Target, a DUF6673 domain-containing protein from Lachnospiraceae (possibly a single domain of it): MVIHGICLDFALYNADKDTKEKYFRELEKMQHLLKNVPHGNEQEKNKYLCDSIKQMFDSIFGEGAGVEVCGEENDLLLHMDAYEQLVNEQIRQQEQYNGIMERLGSMRKRK

Starting nanobody (VHH): DVQLVESGGGLVQPGGSLRLSCAASESILRFLIVAWYRQGPGEQRELVAVIFGPDFITYADSVKGRFTISRDNAKNMVYLLMSNLRPEDTAVYYCNRGRRPPWGQGTQVTVSS

The site was largely helical, with hydrophobic target residues such as L34, L49, L77, M80 and Y83 alongside the acidic E42, D75, D81 and E84. The nanobody engaged it through all three CDRs and part of the framework. Residues were numbered sequentially along each chain, not by an antibody scheme, and all changes were made in the binder. Both the structures and the effects described here were calculated, not measured experimentally.

## Candidate 1: I33L and R100W

In the starting design, I33 (CDR1) packed against target M80, D81 and E84, while R100 (CDR3) formed salt bridges with D81 and E84. Changing both was predicted to destabilize the complex. L33 reached target L77 and W100 lay against target L78 and D81, but the salt bridges were gone and packing elsewhere was reshuffled. Lost charge pairing may have contributed, although the two changes were not separated.

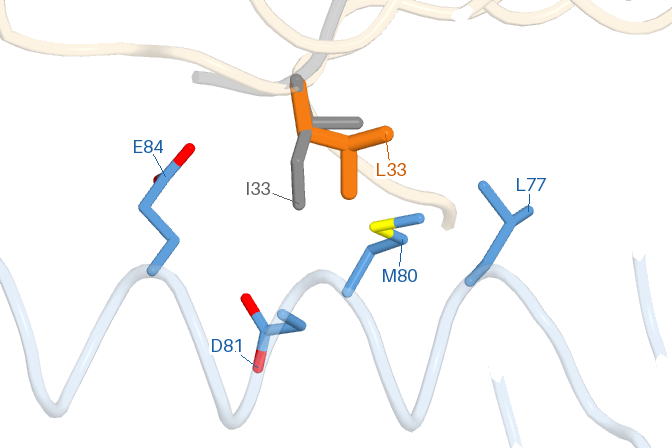
I33L beside target L77, M80, D81 and E84, with the old side chain in gray, the new one in orange and target residues in blue. Only one of the repeated predictions is pictured each time, with dashes for its possible hydrogen bonds; the text goes by what most predictions agree on, which may be fewer bonds.

## Candidate 2: F56L

F56 (CDR2) sat among target L34, V37, K45, L49 and M80. Leucine here gave a large predicted loss, and no reliable binding pose emerged. Leucine is also hydrophobic, but probably lacked the size and flat face needed to fill this pocket.

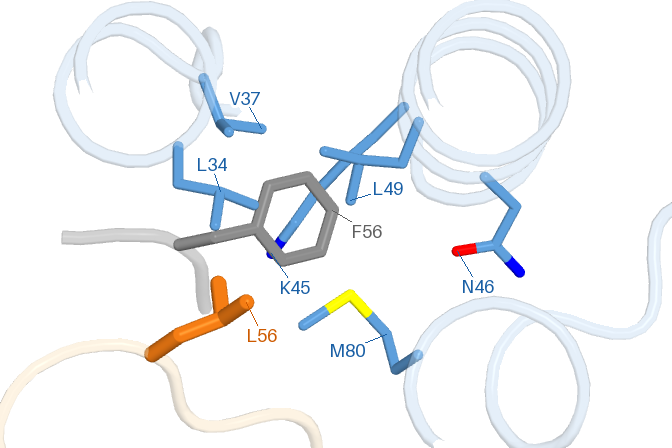
F56L among target L34, V37, K45, L49 and M80.

## Candidate 3: I33V and I57L

I33 contacted target M80, D81 and E84, and I57 (CDR2) hydrogen-bonded to target K45 through its backbone. With both changes, predicted affinity was higher, and this candidate became the current lead. V33 packed on M80 and made a backbone hydrogen bond to E84, L57 kept the bond to K45, and binder R30 gained a salt bridge with target E95. The smaller valine may have let CDR1 settle differently, but neither change was tested alone.

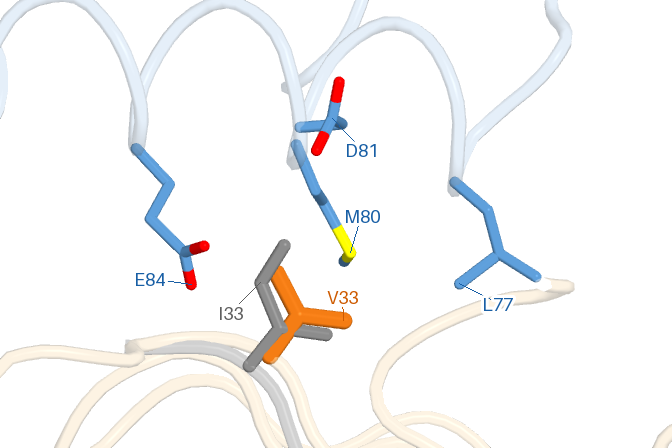
I33V beside target L77, M80, D81 and E84.

## Candidate 4: R30N

R30 (CDR1) made a backbone hydrogen bond to target N88 as well as the salt bridge with E95. The modelled interaction got weaker with asparagine, which only grazed target E84 and N88. A short, neutral side chain presumably could not replace the long, positively charged arginine.

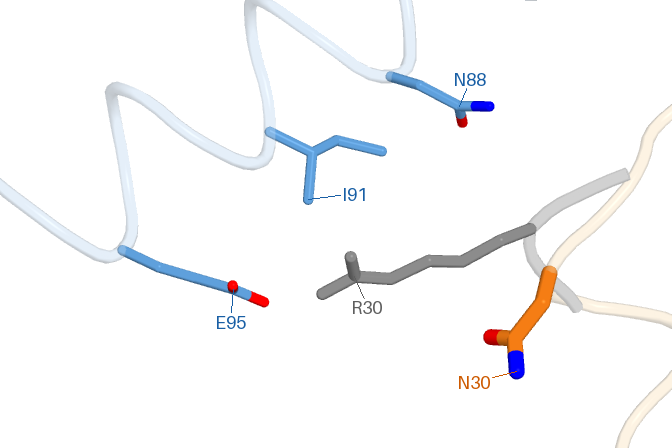
R30N near target N88, I91 and E95.

## Candidate 5: F56I and R99P

F56 occupied its hydrophobic pocket, and R99 (CDR3) paired with target D75 while resting on L77. Together the changes were predicted to be severely damaging, leaving no dependable pose. Isoleucine may have underfilled the pocket, while proline removed a charge and could have constrained CDR3.

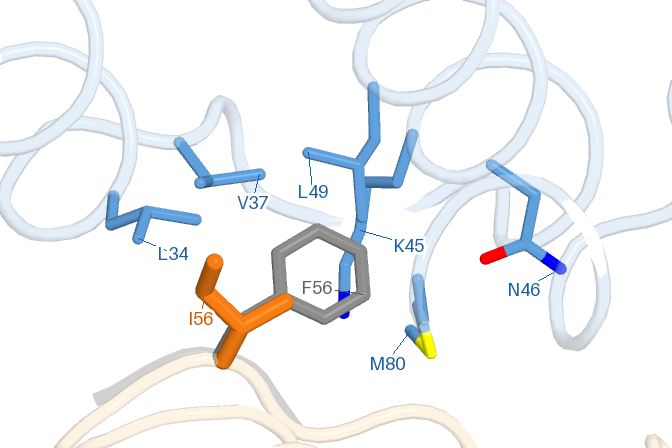
F56I, overlaid on the earlier design's pose, among target L34, V37, K45, L49 and M80.

## Candidate 6: F56L and R99S

The same pocket residue and the same partner of target D75 were changed, now to leucine and serine. Predicted affinity was far lower, and the nanobody could not be placed with confidence. F56L alone had done this to the starting design, so the result revealed little about R99S.

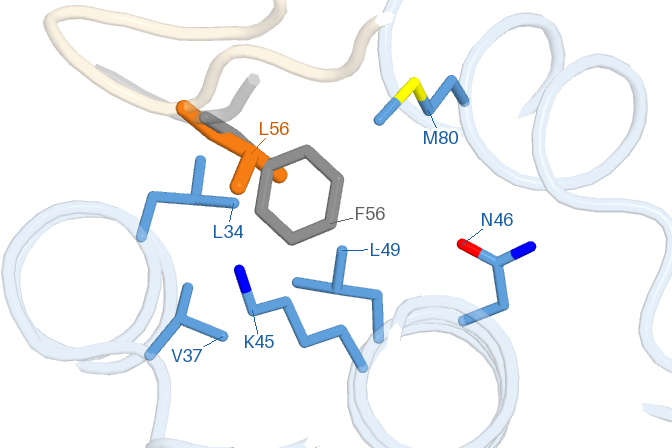
F56L within the pocket of target L34, V37, K45, L49 and M80.

## Candidate 7: T58S

T58 (CDR2) hydrogen-bonded to target E42 and N46 and also packed against N46. Serine was predicted to destabilize the complex. It preserved the hydrogen bonds but not the packing, suggesting that the threonine methyl group contributed alongside the hydroxyl.

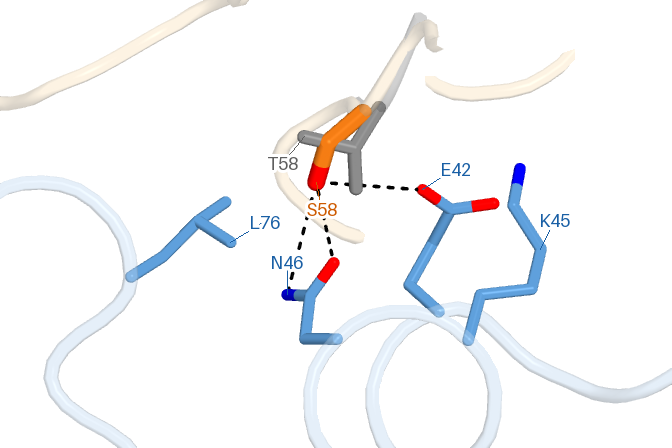
T58S near target E42, K45, N46 and L76.

## Candidate 8: Y59Q

Y59 (CDR2) engaged target E42 through a backbone hydrogen bond. Glutamine produced a large predicted loss. That bond survived, binder L32 and T58 gained packing on target V87 and L76, respectively, and binder D55 lost contact with target K35. These shifts did not explain the size of the effect; the tyrosine ring may have supported the nanobody's own structure.

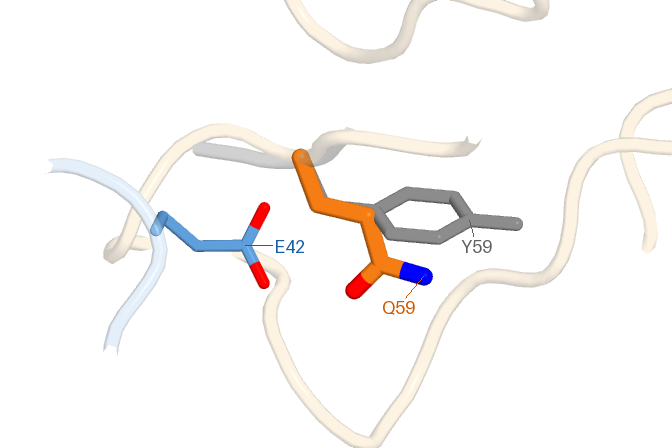
Y59Q beside target E42.

## Candidate 9: F52P and Y59R

F52 (CDR2) lay against target L34, L49, M80 and Y83, and Y59 made its backbone bond to E42. The pair of changes was predicted to destabilize the complex greatly, and no credible pose remained. Proline removed a central aromatic ring and may have distorted the strand, but replacing Y59 had already been costly by itself, so either change could have been responsible.

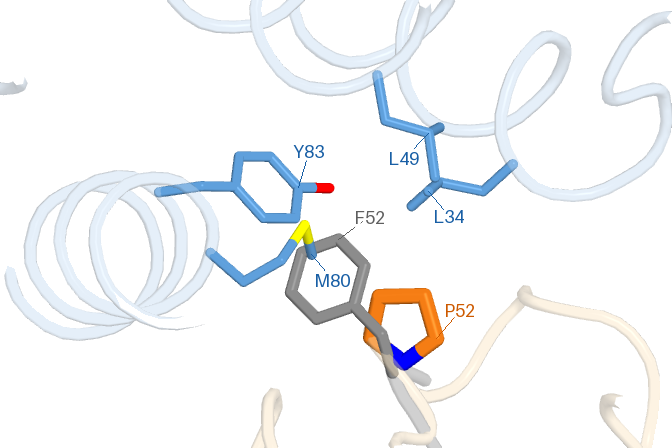
F52P among target L34, L49, M80 and Y83.

## Candidate 10: V34L

Binder V34 (CDR1) had no persistent contact with the target. Leucine was predicted to be advantageous, and the candidate became the current lead. The new residue also stayed clear of the target, yet binder R30 gained packing on target N88, and binder L32 on target V87. The effect was probably indirect, with the larger side chain adjusting how CDR1 sat on the nanobody core.

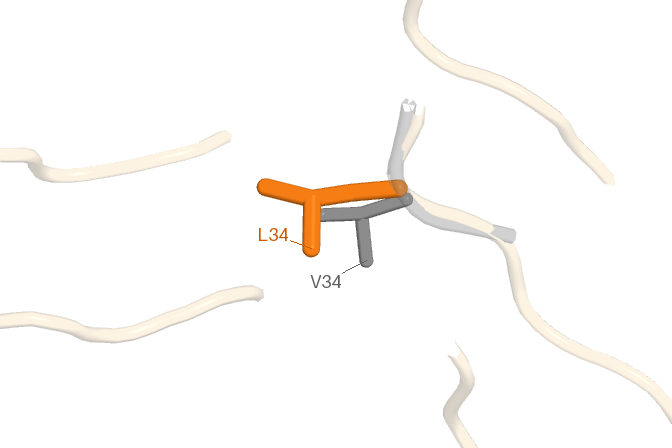
V34L, with no target residue close enough to be drawn.

## Candidate 11: L57F and R97E

L57 bonded to target K45 through its backbone, and R97 (CDR3) formed a salt bridge with target E84. With both changed, the modelled interaction got much weaker. F57 retained the backbone bond, but E97 scarcely met E84, and binder R30 lost its hold on target N88 and E95. Placing an acid beside an acid was a plausible cause, although L57F could not be excluded.

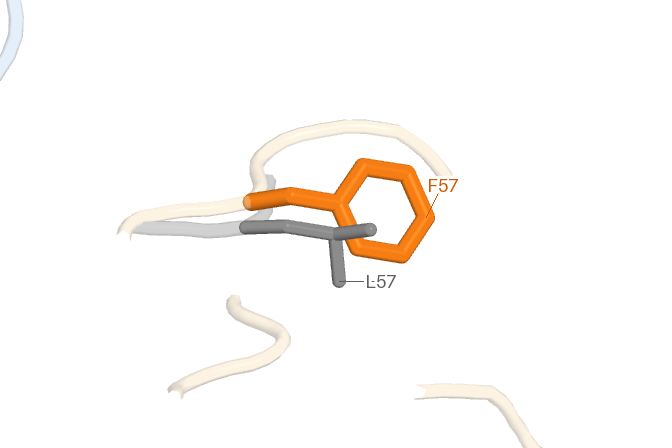
L57F, with no target residue near enough to appear.

## Candidate 12: V33L and R97N

V33 packed on target M80 and made a backbone bond to E84, the salt-bridge partner of R97. This combination gave a large predicted loss. L33 kept its contacts and added target L77, but N97 made no lasting contact, and binder R30 again disengaged from target N88 and E95. The parallel with candidate 11 suggested that R97 helped hold CDR1 in place, though the bulkier residue at 33 may also have mattered.

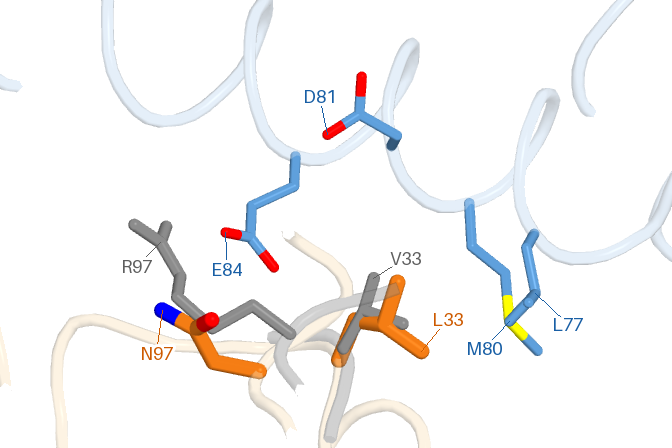
V33L and R97N near target L77, M80, D81 and E84.

## Candidate 13: F31M and D55F

F31 (CDR1) only brushed target E84, and D55 (CDR2) rested against target K35. The two changes were predicted to stabilize the complex, and both were carried into the current lead. M31 remained marginal and F55 still packed on K35, so the contacts offered no clear explanation. An aromatic ring might cover the aliphatic part of lysine better than aspartate, but neither change could be credited alone.

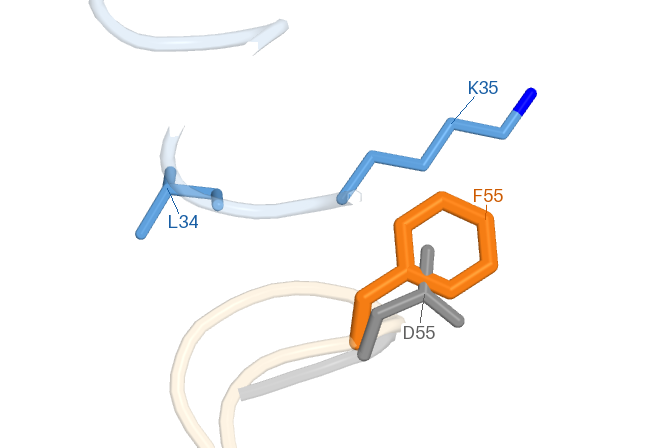
D55F beside target L34 and K35.

## Candidate 14: R30K

R30 now packed on target N88 and I91, besides making its backbone bond to N88 and salt bridge with E95. Lysine was predicted to be tolerated, with essentially no change, and the current lead was kept. K30 retained the N88 contacts but not those with I91 or E95. The salt bridge thus appeared dispensable, and the earlier loss with asparagine may have reflected poorer contact with N88 or the absence of positive charge.

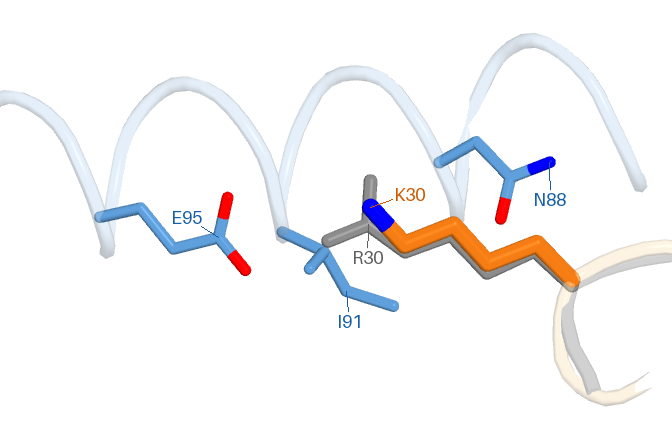
R30K near target N88, I91 and E95.

## Candidate 15: T58E

T58 hydrogen-bonded to target E42 and N46 and fitted against the latter. With glutamate, predicted affinity was far lower. E58 formed a salt bridge with target K45 but gave up the threonine's contacts. Binder V50, F52 and F56 each lost some packing, and binder D61 came close to the like-charged target E42. The longer, charged side chain seemed to have displaced CDR2, at a cost the new ion pair could not offset.

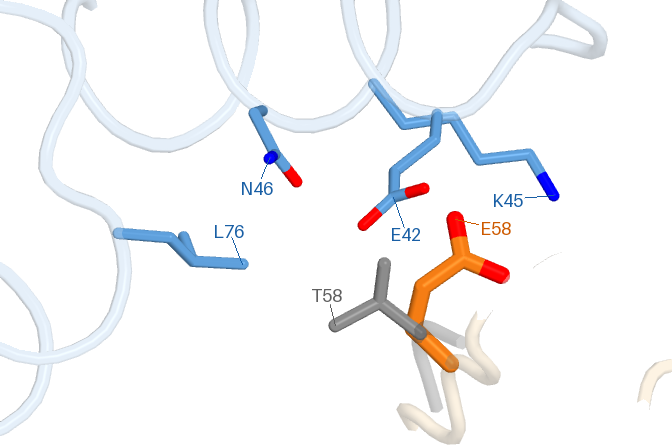
T58E near target E42, K45, N46 and L76.

## Candidate 16: R30S and G98D

R30 contacted target N88, I91 and E95, whereas G98 (CDR3) lay only just within reach of target L77. The changes were predicted to be highly damaging, and no trustworthy pose was obtained. Serine probably forfeited the contacts of a long basic side chain, while aspartate brought bulk and negative charge toward a hydrophobic residue on an acidic surface. Their shares could not be distinguished.

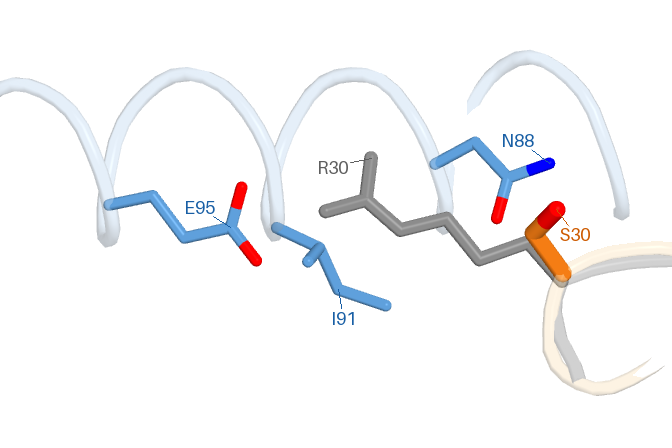
R30S, superimposed on the earlier design's pose, near target N88, I91 and E95.

## Candidate 17: R30K and R97V

R30 lay along target N88, I91 and E95, and R97 paired with target E84. Changing both gave a large predicted loss and left the binding mode unresolved. Because R30K alone had been tolerated in the same lead, R97V was the likelier cause, presumably through loss of the E84 salt bridge.

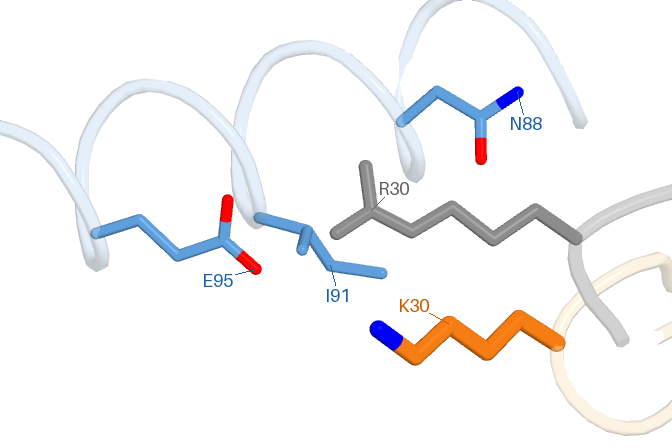
R30K beside target N88, I91 and E95.

## Candidate 18: L32A and F56L

L32 (CDR1) packed on target Y83, E84 and V87 and made a backbone bond to E84, while F56 filled the CDR2 pocket. The modelled interaction got far weaker, with no convincing pose. Both changes reduced hydrophobic bulk, but the earlier result for F56L meant that the cost of L32A could not be judged.

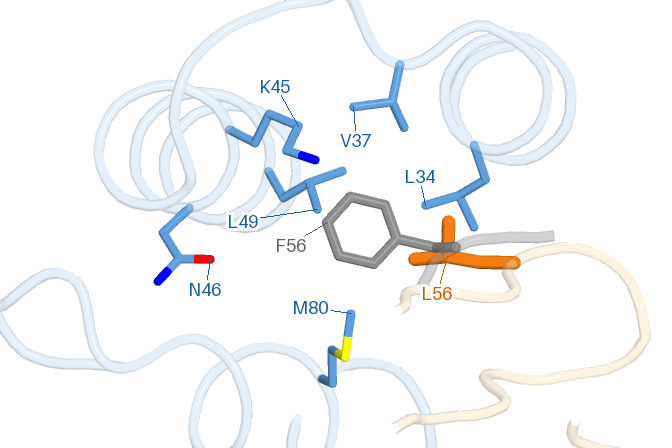
F56L surrounded by target L34, V37, K45, L49 and M80.

## Candidate 19: L32G

L32, with its contacts to target Y83, E84 and V87, was changed alone. Glycine was predicted to destabilize the complex severely, and no reliable pose was found. Removing the side chain probably left the Y83 and V87 surface uncovered and made CDR1 more flexible.

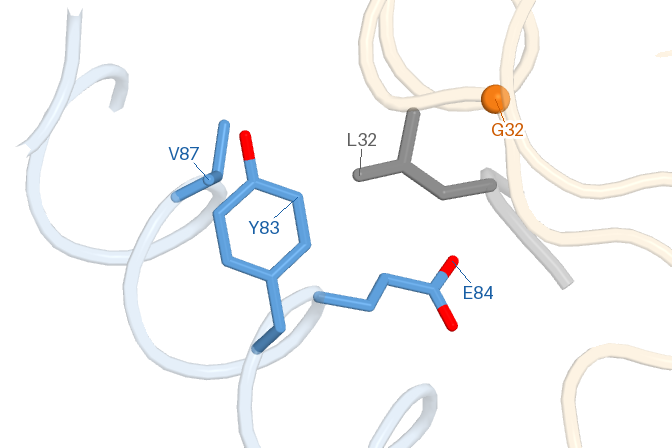
L32G near target Y83, E84 and V87.

## The resulting design

Candidate 13 was the best overall. It carried F31M, I33V, V34L, D55F and I57L, had a confidently modelled interface, and its predicted affinity was far higher than that of the starting design.

Final sequence: DVQLVESGGGLVQPGGSLRLSCAASESILRMLVLAWYRQGPGEQRELVAVIFGPFFLTYADSVKGRFTISRDNAKNMVYLLMSNLRPEDTAVYYCNRGRRPPWGQGTQVTVSS

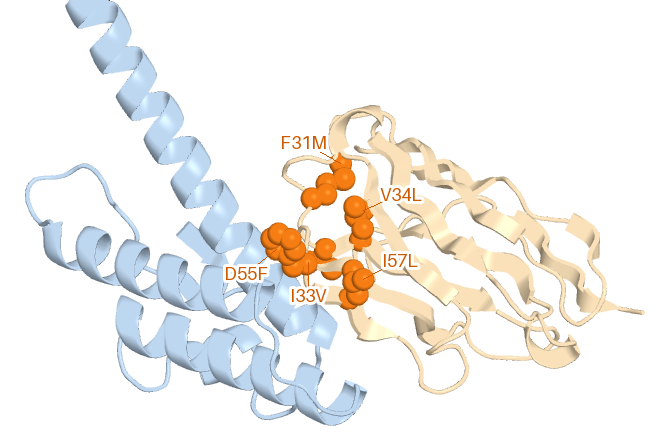
The whole final complex, with the target in pale blue, the binder in pale orange and side chains that differ from the start as orange spheres.

The predictions favored hydrophobic coverage of the target helices. The clearest preferences were for binder F56 in the pocket of target L34, V37, K45, L49 and M80, and for binder L32 against target Y83 and V87. Binder F52 shared this hydrophobic surface, although it was never changed alone. Next to target E42 and N46, binder position 58 favored threonine, with both its hydroxyl and its methyl, and position 59 favored tyrosine over glutamine despite bonding only through its backbone.

Along the acidic target residues D75, D81 and E84, the predictions favored keeping binder R97, R99 and R100. The evidence was strongest for R97, though all three were changed only in combination. Binder position 30 favored a long basic residue, arginine or lysine, against target N88.

The predicted gains came from changes at the margins of these anchors or behind them, including leucine at binder position 34, which made no steady target contact. The predictions argued against shrinking the hydrophobic anchors, removing the CDR3 arginines, or introducing acids at binder position 58 and, less certainly, at 97 and 98.